# Designing a minibinder against a DUF4158 domain-containing protein

The target is a DUF4158 domain-containing protein from Actinomycetes.

Target sequence: MARTPLDLDELVEHWTLLKDEQGLVSGKRGATRLGFAVVLKFYTQYGRCPRNRAELPGEAVEFVARQVQVPASELDLYDWTGRTVEYLRA

Starting binder: SPSRRVMRRYLKRQIYNLIGIIIQIDEDYDDTLRRYRAAAGAGADPDEIDALIETLGDYIEFRRHFIRKLERAIRELKAA

Here is the predicted structure of the unmutated complex.
Amino acid sequence: MARTPLDLDELVEHWTLLKDEQGLVSGKRGATRLGFAVVLKFYTQYGRCPRNRAELPGEAVEFVARQVQVPASELDLYDWTGRTVEYLRA
Amino acid sequence: SPSRRVMRRYLKRQIYNLIGIIIQIDEDYDDTLRRYRAAAGAGADPDEIDALIETLGDYIEFRRHFIRKLERAIRELKAA
């Protein structure tokens, strides 16, 4: 399956927060800010929520993290409970 | 420069895609709401409840965002 590194063109095209998207994250902080932003861009590209952290490419998370000024490691603190696939709960 | 026909086709495709995203958000919202109700009824851990509430809020914000995009695309199509 797709497990490829993202090139710069793909990062710019799919993982750049547009001005109105920057407005959506402006009231958020820390893990919530980063998690919201990466999920929003994933939704925009794939038309669904990511099932787990593994679906988020590390390069994309880093690219978004720089834009929202939150360290990428903060995503480890993001509570995926509301978005976690069913078998992880069962 | 792109013809009106090319621009209109692009906008129609964008509208179709945006409608699909909004429908999926509504389905994900409904699923998360069911999970929230079940968890609250079972007395689940407060952190789990808070995460579900946050996710519901995020879907409301996502939906509002994509609706705005859809309205803009429709306005552009009518002008093109």

All structures and binding outcomes here are computed predictions, and none has been measured experimentally.

## Helix 1 and the target's Y43 region

If we introduce N17R, we see tighter predicted binding. The binder's N17, on helix 1, has no steady contact, whereas arginine hydrogen-bonds to the backbone of target T44 and Q45, presumably thanks to its longer reach. This mutant becomes the parent sequence.

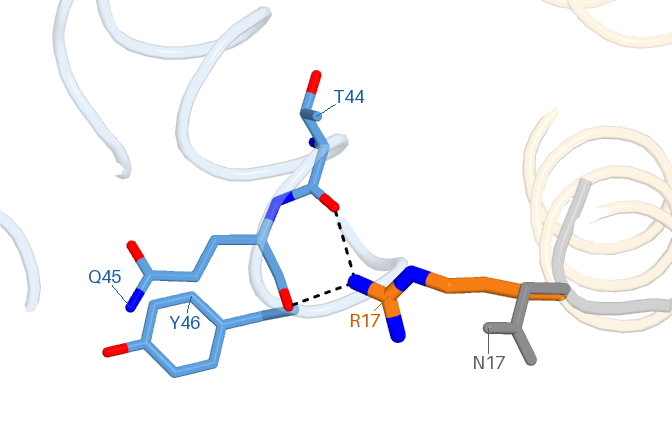
N17R near target T44, Q45 and Y46, with the old side chain gray, the new one orange and target residues blue. In every panel, a dashed line is a polar contact in that particular model; the description keeps to bonds found in a majority of the models.

Following D28F, the modelled complex is far less stable. The binder's D28 hydrogen-bonds to target Y43, while the mutant has no reliable placement on the target. Phenylalanine is bulkier and cannot make that bond, and either could be responsible. We keep D28.

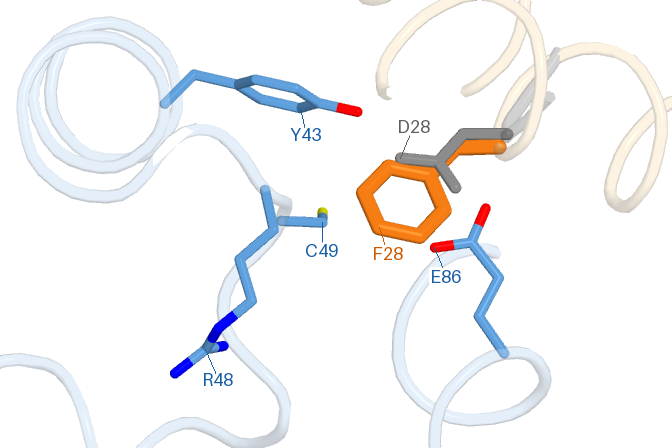
D28F overlaid on the parent's pose, near target Y43, R48, C49 and E86.

With I25V, predicted binding improves. Both side chains rest against target Y43, and the valine mutant adds a backbone hydrogen bond to it. Trimming one carbon may let helix 1 settle closer, though the starting design makes that bond with isoleucine too. V25 joins the parent sequence.

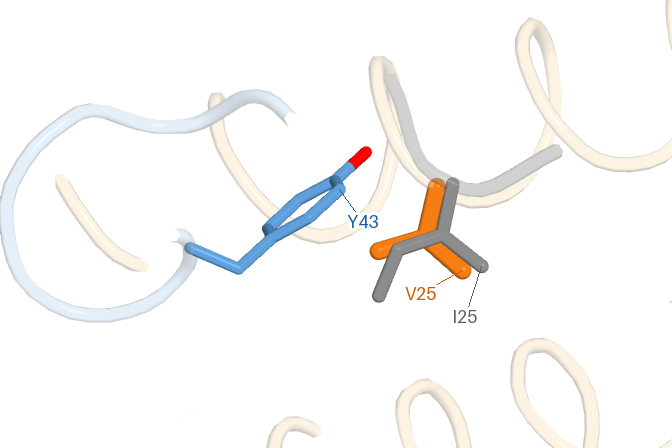
I25V beside target Y43.

The D28H+F66Y+R72E variant is predicted to bind much worse and is dropped. In the parent sequence, D28 bonds to target Y43, F66 on helix 2 lies against target L40, Y43 and T44, and R72 forms a salt bridge with target D20. The mutant's binding mode is uncertain. A disturbed bond, a hydroxyl in a greasy patch and a reversed charge are all suspects that we cannot separate.

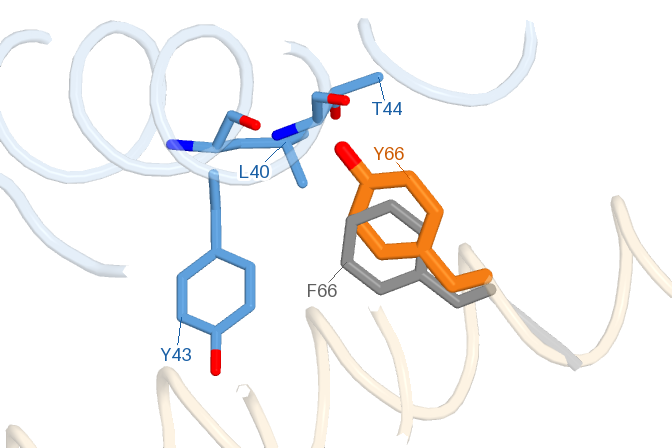
F66Y overlaid on the parent's pose, near target L40, Y43 and T44.

## Along helix 2

Scoring A51S suggests unchanged binding. The binder's alanine only grazes the target loop at D79, T81 and G82, while serine hydrogen-bonds to the G82 backbone. Losses elsewhere may cancel that gain: binder E54 no longer bonds to target T32, and binder F66 leaves target L40. A51 stays.

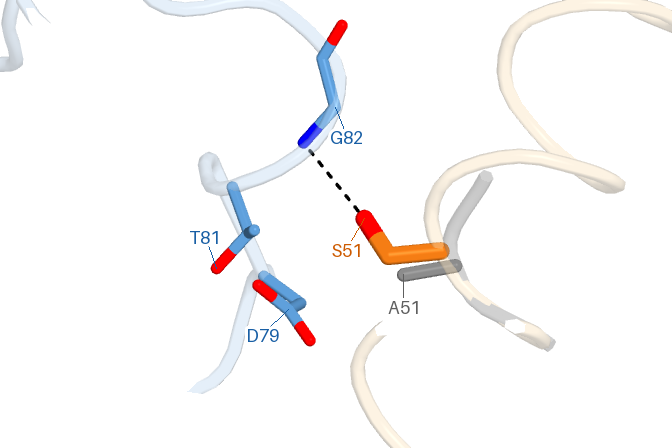
A51S near target D79, T81 and G82.

If we introduce F62L, predicted binding becomes much looser. The binder's F62 covers a hydrophobic patch of target F36, V39, L40 and Y43. Leucine reaches only F36 and L40, and binder F66 also loses L40. It seems too small to fill the site, so we keep phenylalanine.

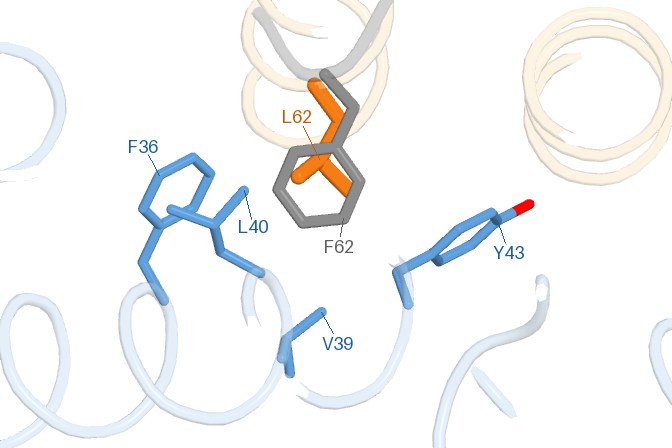
F62L with target F36, V39, L40 and Y43.

Following E61Q, the modelled complex is about equally stable. The binder's glutamate forms a salt bridge with target K28 and leans on target F36. Glutamine keeps the F36 contact and hydrogen-bonds to K28 and the target's L24 backbone. The charge appears dispensable, but the parent sequence is unchanged.

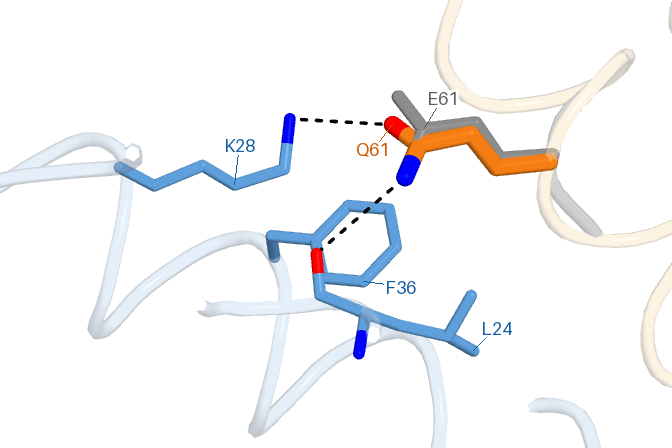
E61Q among target L24, K28 and F36.

As for D58N, predicted binding is essentially unaffected. The binder's D58 forms salt bridges with target K28 and R83 and packs against R83 and F36, while asparagine keeps only F36. The contacts do not explain why this costs so little, though ion pairs near water often contribute only modestly. D58 stays.

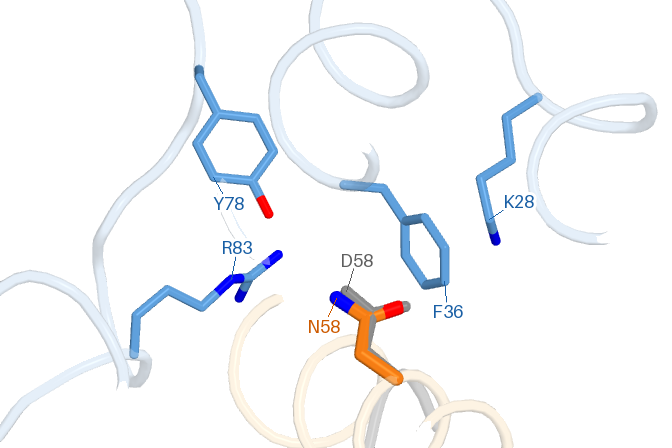
D58N near target K28, F36, Y78 and R83.

## Contacts across both helices

The I21T+Y59I+H65M variant is expected to bind far worse. In the parent sequence, I21 touches target Y43, Y59 touches target C49, and H65 sits against target L24 and E21, hydrogen-bonding to the latter. The mutant cannot be placed with confidence and is discarded. Less nonpolar surface at 21, a lost ring at 59 or a lost polar bond at 65 could each contribute.

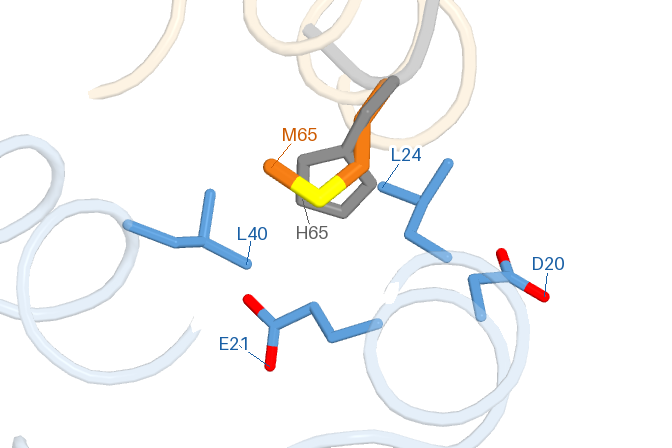
H65M near target D20, E21, L24 and L40.

Scoring Q24I suggests much poorer binding. The binder's Q24, on helix 1, has a backbone hydrogen bond with target Y43. Isoleucine touches target G47 instead, and binder F66 loses target L40. That distant loss suggests the branched side chain shifts how the helices sit. We keep Q24.

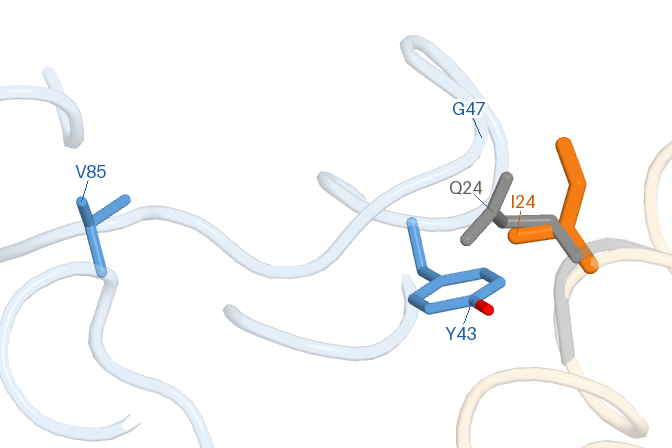
Q24I near target Y43, G47 and V85.

If we introduce R35A+E54A+Y59P, we see far looser predicted binding and no dependable docking. The parent's R35 bonds to the backbone of target T81 and T84, its E54 bonds to target T32, and its Y59 contacts target C49. The alanines cannot make those side-chain bonds, and proline probably distorts helix 2, but no single mutation can be blamed. None is kept.

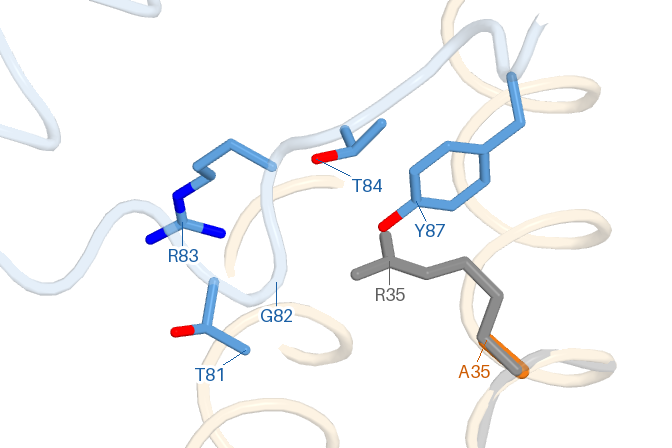
R35A overlaid on the parent's pose, near target T81, G82, R83, T84 and Y87.

## The middle of helix 2

Following E61I, the modelled complex is far more stable. Isoleucine gives up the glutamate's salt bridge with target K28 and packs against target L24 as well as F36. Binder E54 switches from target T32 to K28, replacing the ion pair. Since glutamine made little difference here, the gain probably comes from covering L24 and F36 with a nonpolar side chain. I61 enters the parent sequence.

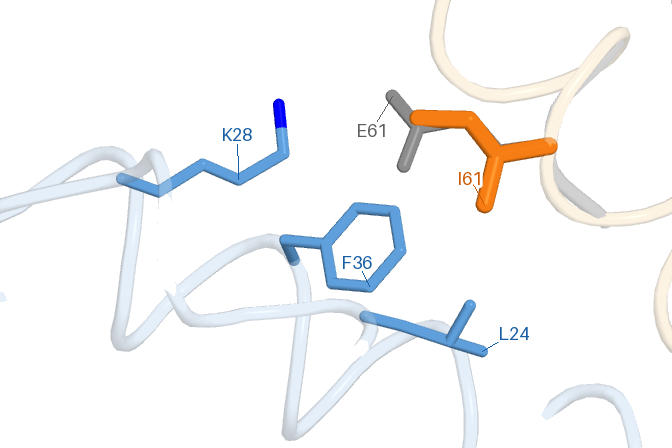
E61I among target L24, K28 and F36.

With F62Y, predicted binding suffers badly. The binder's phenylalanine nestles among target F36, V39, L40 and Y43, yet one added hydroxyl leaves no convincing bound arrangement. The site probably lacks room or a polar partner for it. Together with the leucine result, this points to a close fit for F62, which stays.

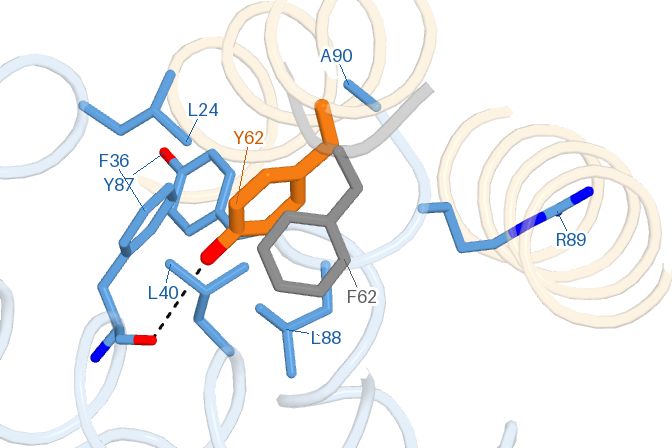
F62Y with target L24, F36, L40, Y87, L88, R89 and A90.

## Facing the target's C49 and D79–L88

The Y59L variant is predicted to bind worse. The binder's tyrosine rests on target C49, whereas leucine only brushes target Y43. Binder R35 also loses its bond to the target's T81 backbone, and binder E54 its bridge to target K28. The longer aromatic side chain may help hold the binder in position, and we keep it.

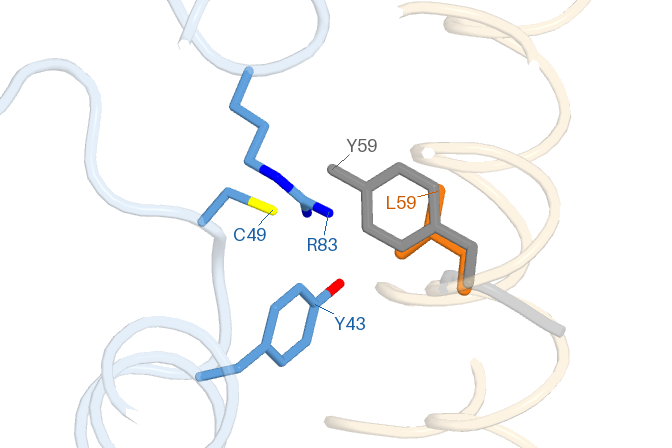
Y59L near target Y43, C49 and R83.

Scoring A51S on the current parent sequence again suggests unchanged binding. The binder's alanine now touches target D79, and serine trades this for a hydrogen bond to the target's G82 backbone. That bond may do little more than replace one to water. The mutation is not adopted.

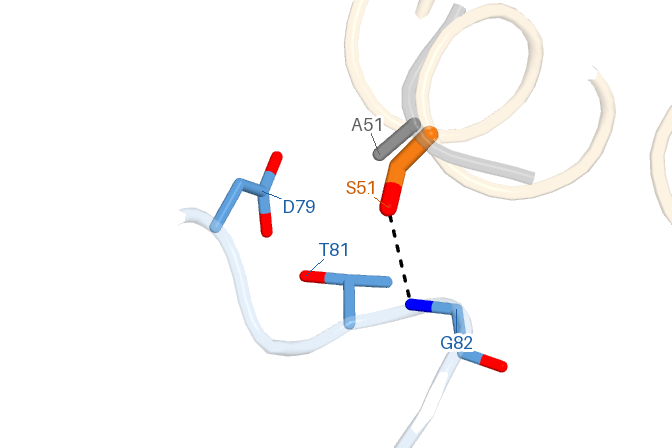
A51S beside target D79, T81 and G82.

If we introduce R35L+A51S+T55A, we see tighter predicted binding. On helix 1, R35 bonds to the backbone of target T81 and G82 and touches G82 and V85, whereas leucine packs against target Y87 and L88. Binder S51 goes beyond alanine's D79 contact, hydrogen-bonding to target D79 and R83 and touching T81. Binder A55 keeps threonine's contacts with target G82 and R83.

Elsewhere, binder D28 reaches target L88, binder E48 bonds to target Y87, and binder L52 meets target T81. Smaller side chains at 35 and 55 may let this part of the target fit closer. A51S alone is neutral, so the gain probably needs at least one of the other mutations, but we cannot tell which. All three are kept.

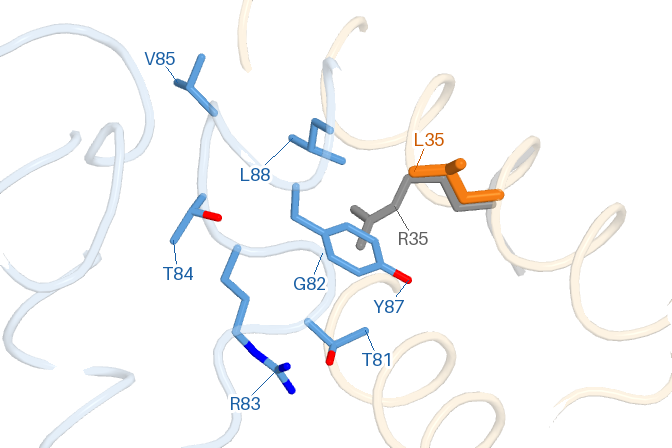
R35L near target T81, G82, R83, T84, V85, Y87 and L88.

## What the target wants from a binder

The best design carries N17R+I25V+R35L+A51S+T55A+E61I. It is predicted to bind far better than the starting binder, with a confidently modelled interface.

Final binder: SPSRRVMRRYLKRQIYRLIGIIIQVDEDYDDTLRLYRAAAGAGADPDEIDSLIEALGDYIIFRRHFIRKLERAIRELKAA

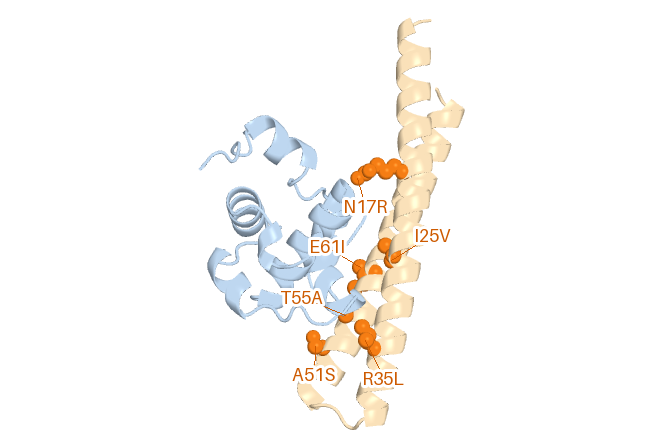
The whole final complex, with the target pale blue, the binder pale orange and side chains that differ from the start as orange spheres.

The predictions favor nonpolar cover for the target's L24, F36, V39, L40 and Y43. That means phenylalanine at binder position 62, isoleucine at 61 and valine at 25. Binder I21 and F66 extend this surface, though neither is tested alone.

Around that core, they favor the binder's long R17 reaching the target's T44 backbone, Q24 and D28 bonding with target Y43, and aromatic Y59 against target C49. Binder L35, S51 and A55 suit the target's D79–L88 stretch as a set. Binder H65 and R72 pair with target E21 and D20, but their individual value is unknown.

Salt bridges seem more negotiable, since neutral amides at binder 58 or 61 change little. The predictions argue against leucine or tyrosine at binder 62, phenylalanine at 28, isoleucine at 24 and leucine at 59.